# Nanobody substitutions at a helical site on ribosomal protein uS9

A helical tyrosine stood out on the target, eukaryotic small ribosomal subunit protein uS9, because it offered the starting nanobody both an aromatic surface and hydrogen bonds. All structures and changes in binding described here were computed, and none was measured.

Target sequence: MPSKGPLQSVQVFGRKKTATAVAHCKRGNGLIKVNGRPLEMIEPRTLQYKLLEPVLLLGKERFAGVDIRVRVKGGGHVAQIYAIRQSISKALVAYYQKYICEFMACLVHIVRPISKN

Starting nanobody sequence: QVQLVESGGGSVQAGGSLRLSCAASGSTSRINIYGWFRQAPGKEREGVAALETRLGLTYYADSVKGRFTVSLDNAKNTVYLQMNSLKPEDTALYYCAALAGRYPYPYPEDEYVYWGQGTQVTVSA

Folding the sequences together gives this model.
């Protein structure tokens, strides 16, 4: 049996003024959505670059292994964008921190992978 | 698919330092985590340190924090464990481990753990 049942996921929060963003990050293929919409479709478009900054700063390849889904509510549009941006960054870091911790915890008693013969 | 070879073990007096190396070969681009584990005679294997390859995040067991440092040379596919301020309690067989997927980047697919054969570290009082 592979040790890969449902892989770990994390849930984190971002805030700006009264805006709250909740991000759920799980193993995936690089999908980032906010309230069901692709990141590129979030308005106002003049602030879209701020939503992309975590991806540009950390590199697209670091996001390629996860799916991040954000729900945002409260506050105005500008505050929401900052809350979303914060939640995305926190989600990526929290996901990989949990990933490495679970790897270390799981291997204390692990034997070699089971042969298929 | 992934082979790991440890080196750098040996004997040292308490307070001394050693640097272990783990050279990875094969499908190394699929390695998502490198880990160091150790097992002393009559004791259970324990995790020592690990490095996650996407963000460069590290993890250390409480017993080694501040004394050990894990690092990775991507060009050589070699992970290191710098062990400082060694204590007799650090005496163990040290193993390198790697968690790797079948394909580039983590898919929602099985990951496999690969182990090296270990290198002995002995710290005398």
């Amino acid at each position: 049996m592979p040790s890969k049942g449902p892989l770990q996921s994390v849930q984190v929060f971002g805030r700006k003024k009264t805006a709250t963003a909740v991000a759920h990050c799980k193993r995936g293929n690089g999908l980032i959505k906010v309230n069901g919409r692709p990141l590129e479709m979030i308005e106002p478009r003049t602030l879209q670059y701020k939503l992309l900054e975590p991806v540009l700063l950390l590199g697209k390849e670091r996001f390629a292994g996860v799916d991040i889904r954000v729900r945002v509510k409260g506050g105005g549009h500008v505050a929401q964008i900052y809350a979303i941006r914060q939640s995305i960054s926190k989600a990526l870091v929290a996901y990989y921190q949990k990933y490495i911790c679970e790897f270390m915890a799981c291997l204390v008693h692990i034997v070699r992978p089971i042969s298929k013969n | 698919q992934v082979q790991l070879v440890e080196s750098g073990g040996g004997s040292v007096q308490a307070g001394g330092s050693l640097r272990l190396s783990c050279a990875a070969s094969g499908s190394t681009s699929r390695i998502n985590i490198y880990g160091w584990f150790r097992q002393a005679p009559g004791k259970e294997r324990e995790g020592v340190a690990a490095l996650e390859t996407r963000l460069g995040l590290t993890y250390y067991a409480d017993s080694v924090k501040g004394r050990f440092t894990v690092s990775l040379d991507n060009a050589k596919n070699t992970v290191y464990l710098q062990m400082n301020s060694l204590k007799p309690e650090d005496t163990a067989l040290y193993y390198c481990a790697a968690l790797a997927g079948r394909y580039p980047y983590p898919y929602p697919e099985d990951e496999y753990v690969y182990w090296g054969q270990g290198t002995q570290v002995t710290v005398s009082a």

That tyrosine, Y99, lay among target Y96, I100, F103 and M104. Residues are numbered sequentially along each chain, not by an antibody scheme. Each design was made from, and compared with, the best so far, termed the incumbent.

## 1. E52→K

Predicted binding deteriorated after E52→K in CDR2. The glutamate had rested against target Y96 and I100, whereas the lysine variant could not be placed reliably. Charge reversal or added length may have been responsible, although no salt bridge had been modelled here.

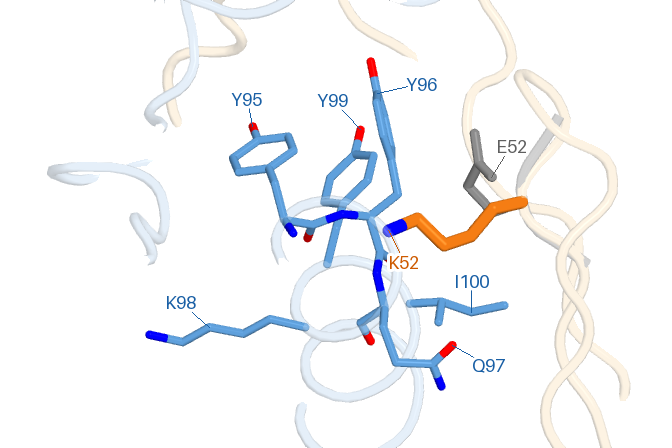
E52→K near target Y96 and I100, with the old side chain gray, the new one orange and target residues blue. Dashes in these pictures mark polar contacts in a single prediction; the discussion ignores those that don't recur across predictions.

## 2. N32→S

The N32→S variant was expected to keep about the affinity of the incumbent and was not adopted. At this CDR1 position, both asparagine and serine touched target Y99 and hydrogen-bonded to it, suggesting that either small polar residue sufficed.

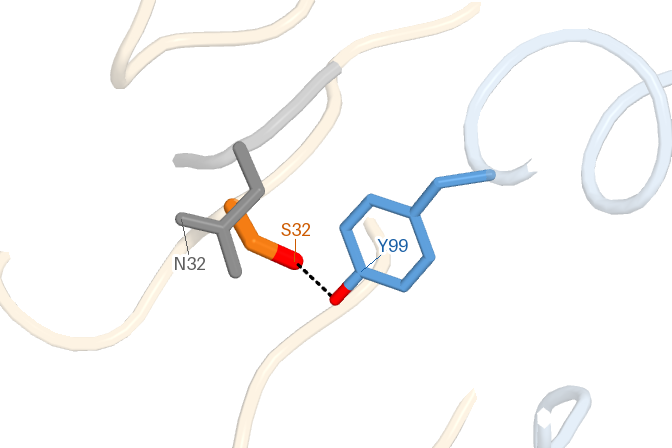
N32→S beside target Y99.

## 3. A50→K/P108→L

With A50→K/P108→L, the nanobody was modelled as a far looser partner. A50 in CDR2 had sat against target I100 and M104, while P108 in CDR3 had grazed target N29. No dependable pose emerged. A long, charged lysine plausibly suited that nonpolar patch poorly, but the two effects were not separated.

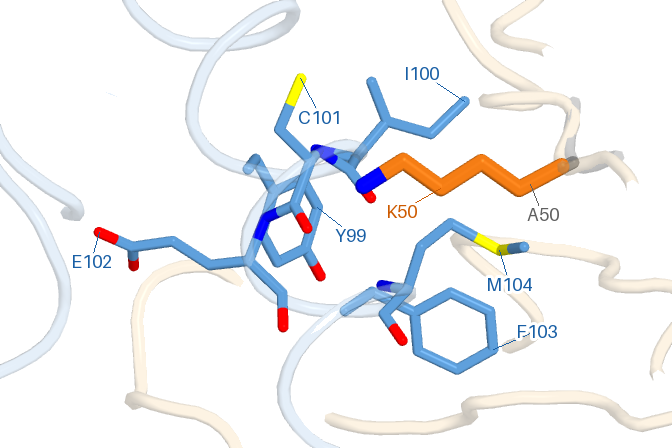
A50→K with target I100, F103 and M104.

## 4. I33→Q

Computed binding weakened after I33→Q in CDR1. Isoleucine had nestled against target Y99, I100 and F103, and the variant's placement was uncertain. A polar amide was probably a poor replacement in this hydrophobic cluster.

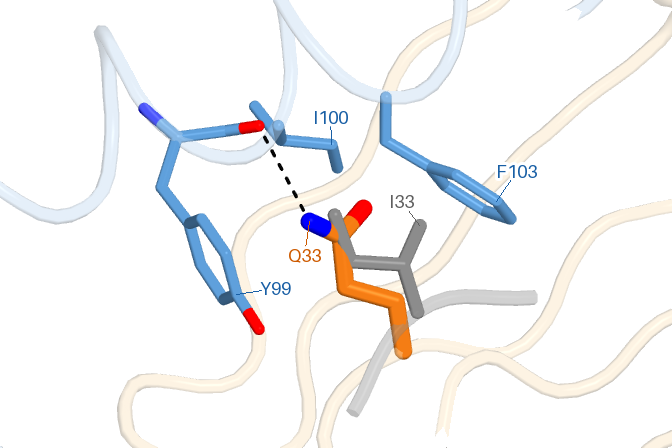
I33→Q with target Y99, I100 and F103.

## 5. E111→Y

The E111→Y variant was predicted to lose affinity. This CDR3 glutamate had formed a salt bridge with target R27 and a hydrogen bond with target Y99. The tyrosine's contacts could not be established, but removal of the carboxylate offered a likely explanation.

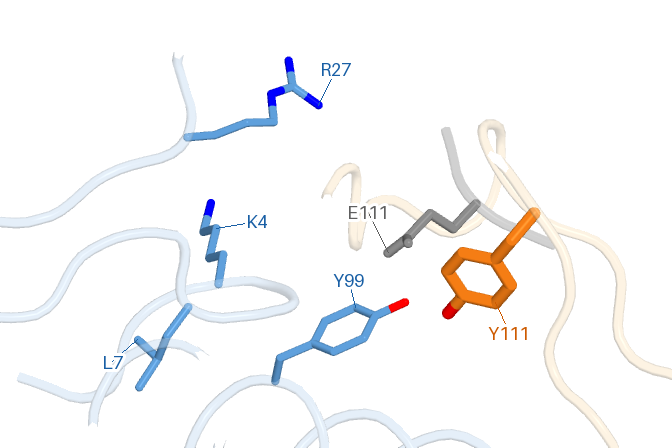
E111→Y near target R27 and Y99.

## 6. L55→T

Introducing L55→T in CDR2 made the nanobody a much looser partner in the prediction. Leucine had lain against target R62, L92, V93 and Y96, and the variant yielded no trustworthy arrangement. The shorter, more polar threonine presumably could not cover this largely hydrophobic surface.

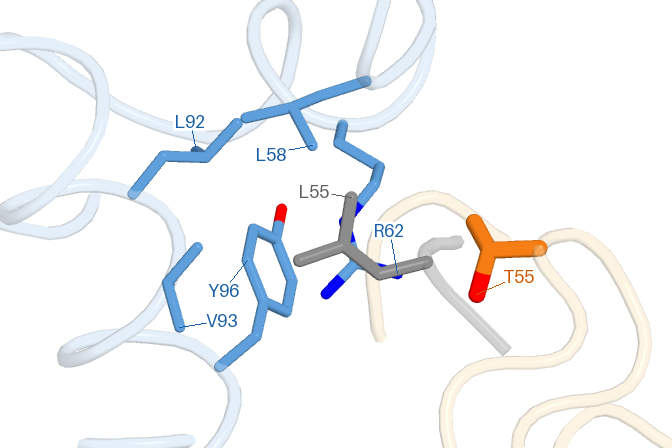
L55→T with target R62, L92, V93 and Y96.

## 7. Y105→K

Predicted binding improved after Y105→K in CDR3, and this design replaced the starting nanobody as the incumbent. Tyrosine had contacted target A64, whereas lysine found no lasting partner. The pose shifted, and binder R54 gained packing against target R62. The benefit may therefore have come indirectly, through repositioning.

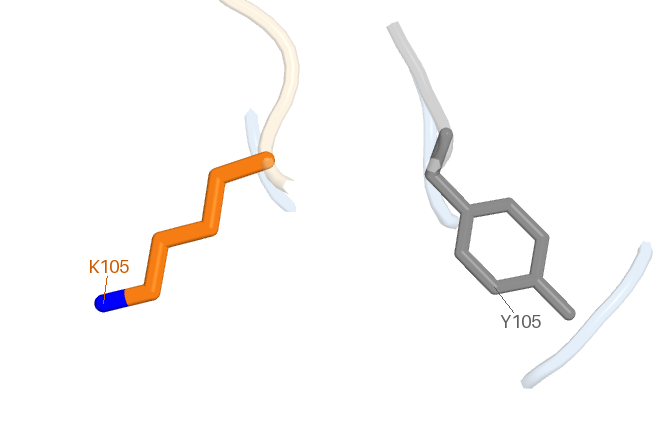
Y105→K, with no target residue near enough to be drawn.

## 8. L99→F

The L99→F variant was expected to suffer a large loss of affinity. Binder L99, in CDR3, had fitted against target Y99 and F103, and no convincing pose was found with phenylalanine. Since both residues are hydrophobic, the ring's bulk or shape was the more likely problem.

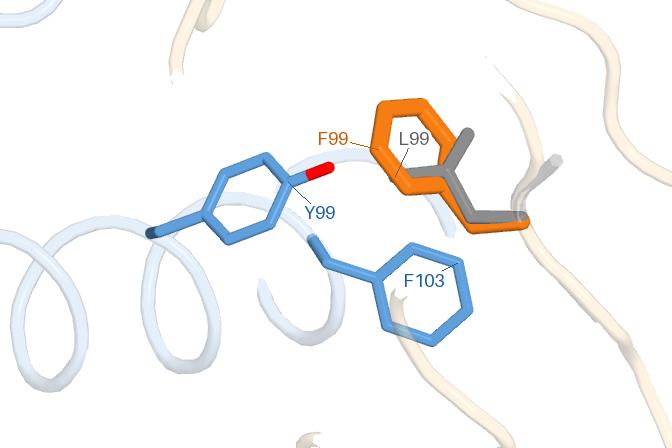
Binder L99→F beside target Y99 and F103.

## 9. Y112→F

With Y112→F in CDR3, the nanobody was modelled as an essentially unchanged partner, and the incumbent stayed. Tyrosine had touched target M1, while phenylalanine made no persistent contact. That interaction apparently contributed little.

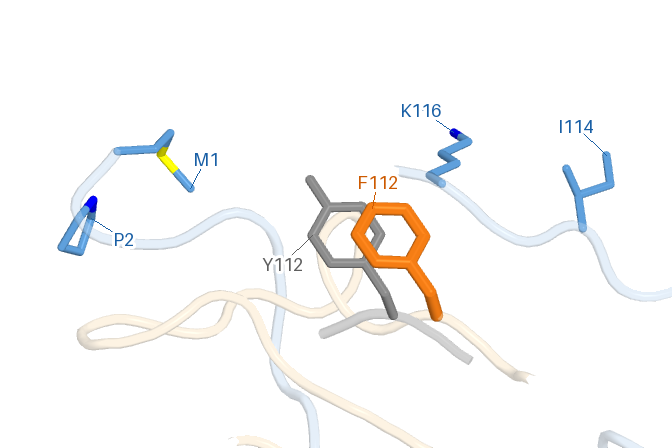
Y112→F near target M1, P2, I114 and K116.

## 10. L55→N

Computed binding deteriorated sharply after L55→N. The CDR2 leucine had engaged target R62, L92, V93 and Y96, and the variant could not be positioned with confidence. Like threonine, asparagine is polar, reinforcing the inference that this patch favored a sizeable hydrophobic side chain.

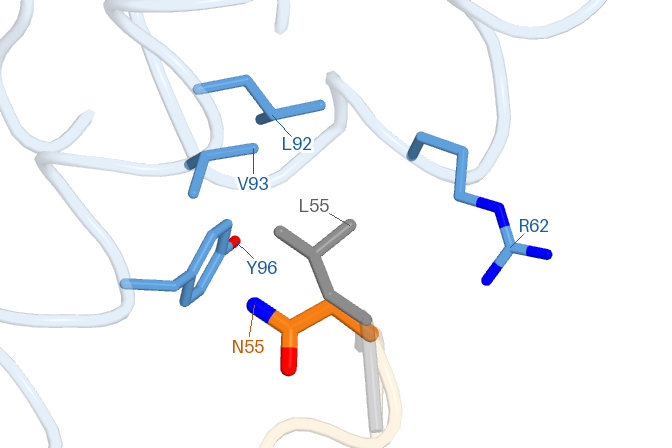
L55→N with target R62, L92, V93 and Y96.

## 11. R54→L/G101→S

The R54→L/G101→S variant was predicted to gain affinity and became the incumbent. In CDR2, leucine preserved the arginine's packing against target R62 and Y96 but gave up hydrogen bonds to R62 and the backbone of target E61. Binder position 101, in CDR3, had no stable contact before or after, while framework W115 gained one with target P113. Removing a positive charge beside R62 may have helped, but neither substitution was tested alone.

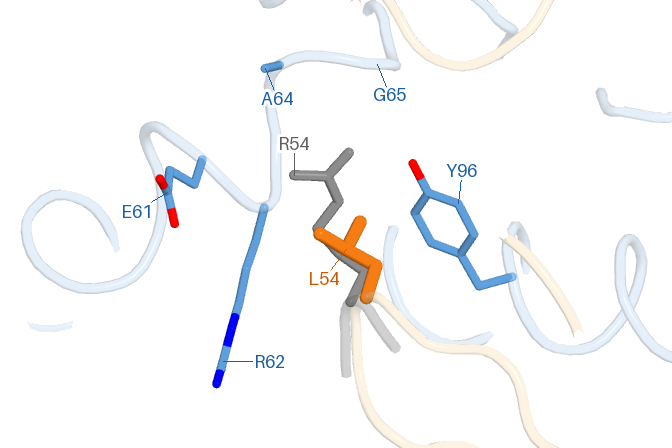
R54→L near target E61, R62 and Y96.

## 12. A50→G

Introducing A50→G in CDR2 gave a tighter predicted partner, which became the incumbent. Alanine had pressed against target I100 and M104, which glycine only brushed. Binder T58 gained a backbone hydrogen bond to target Q97, binder V113 exchanged target L107 for F103, and binder W115 lost its contact with target P113. Removing the methyl group may have let the neighboring backbone settle more favorably.

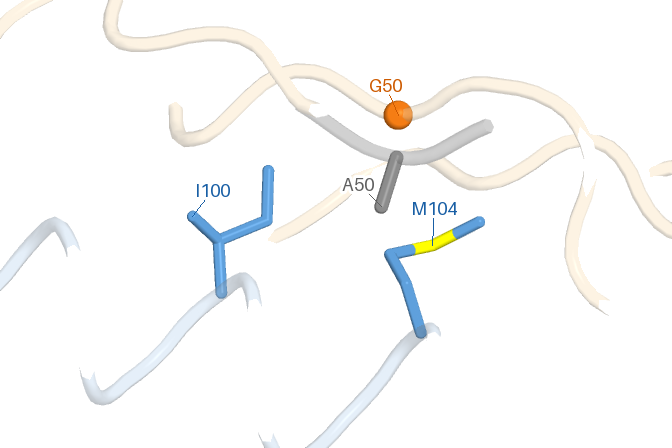
A50→G beside target I100 and M104.

## 13. L99→R/P108→Y

Modelled binding declined after L99→R/P108→Y in CDR3. Arginine still met target Y99 and F103, but tyrosine lost the proline's contact with target R27, and the pose moved. Placing a charge at a hydrophobic contact may have been costly, although either substitution could have contributed.

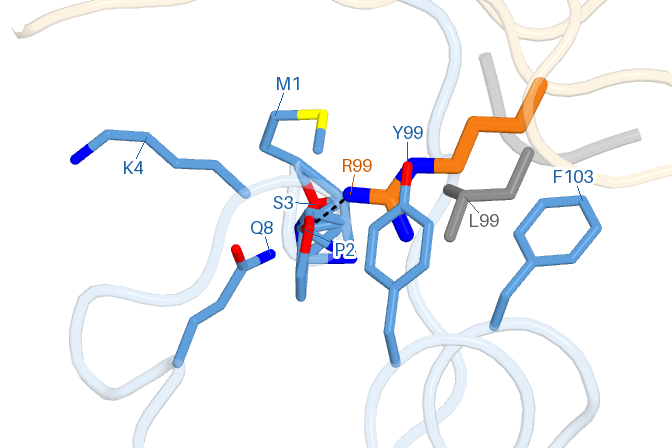
Binder L99→R near target Y99 and F103.

## 14. Y112→T

The Y112→T variant was expected to roughly match the incumbent's affinity and was not retained. In the incumbent, this CDR3 tyrosine hydrogen-bonded to target S115, whereas threonine had no consistent partner. As with phenylalanine, the tyrosine's contact appeared dispensable.

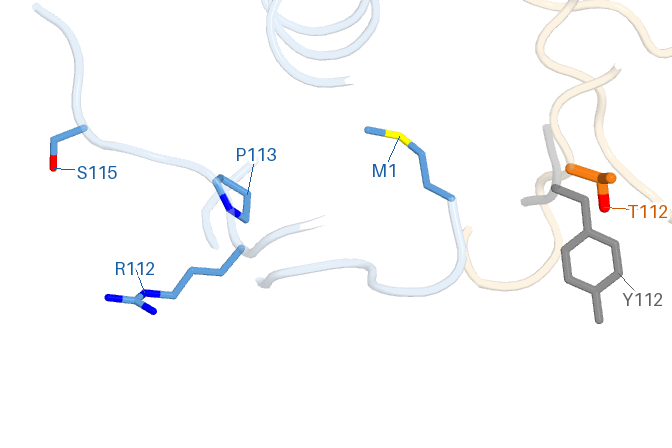
Y112→T near target M1, R112, P113 and S115.

## 15. L51→E/P108→Y

With L51→E/P108→Y, the nanobody remained a comparable partner in the prediction, and neither substitution was kept. CDR2 position 51 only skimmed target I100 with either residue. Proline's packing against target R27 gave way to glancing tyrosine contacts with target R27, Y96 and Y99, and binder E52 lost its contact with Y96. This tolerance pointed toward L99→R as the liability in design 13, without isolating it.

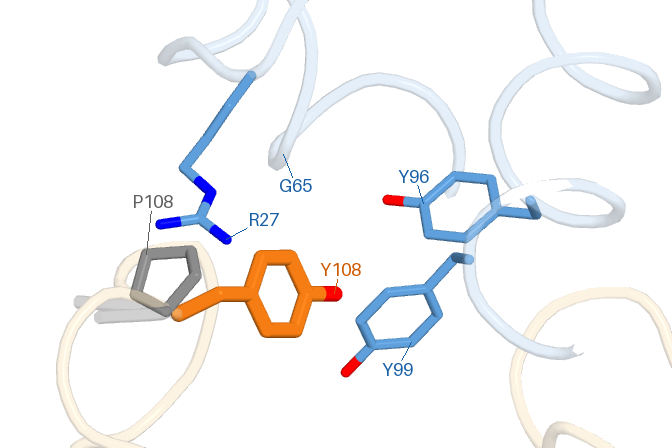
P108→Y with target R27, Y96 and Y99.

## 16. L99→D

Predicted binding fell steeply after L99→D in CDR3. Aspartate still touched target F103 but replaced packing against target Y99 with a hydrogen bond. The pose changed, and binder Y107 met target R27. Meanwhile, binder N32 lost its hydrogen bond to target Y99, and binder L55 and P108 lost contact with target L92 and R27, respectively. The new bond apparently could not offset these losses and a charge among aromatic rings.

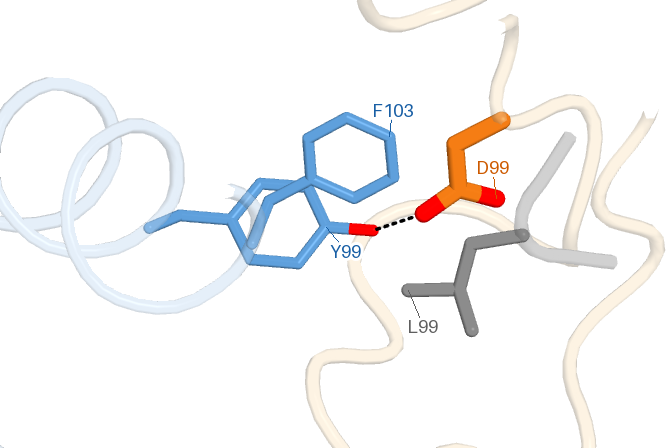
Binder L99→D beside target Y99 and F103.

## Final design and preferences of the site

Design 12 was the best overall, carrying A50→G/R54→L/G101→S/Y105→K. Its predicted binding was far better than that of the starting nanobody, and its interface was modelled with moderate confidence.

Final nanobody sequence: QVQLVESGGGSVQAGGSLRLSCAASGSTSRINIYGWFRQAPGKEREGVAGLETLLGLTYYADSVKGRFTVSLDNAKNTVYLQMNSLKPEDTALYYCAALASRYPKPYPEDEYVYWGQGTQVTVSA

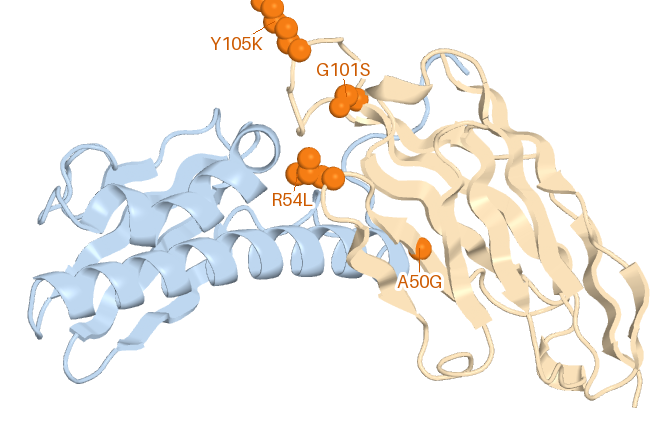
The final complex, with the target pale blue, the binder pale orange and side chains that differ from the start as orange spheres.

The predictions favored closely fitted hydrophobic side chains against the target's helical surface: binder L55 against target R62, L92 and Y96, and binder I33 and L99 against target Y99 and F103. Binder F37, L57, Y59 and W115 extended this surface but were never varied. Among polar residues, they favored glutamate at binder positions 52 and 111, and accepted asparagine or serine at 32 to hydrogen-bond with target Y99.

They also preferred glycine at binder position 50, lysine over tyrosine at 105, and leucine at 54 together with serine at 101, while position 112 was permissive. They disfavored the polar replacements tried at 33 and 55, an aromatic ring or a negative charge at 99 and, on the evidence of paired substitutions only, long positive side chains at 50 and 99.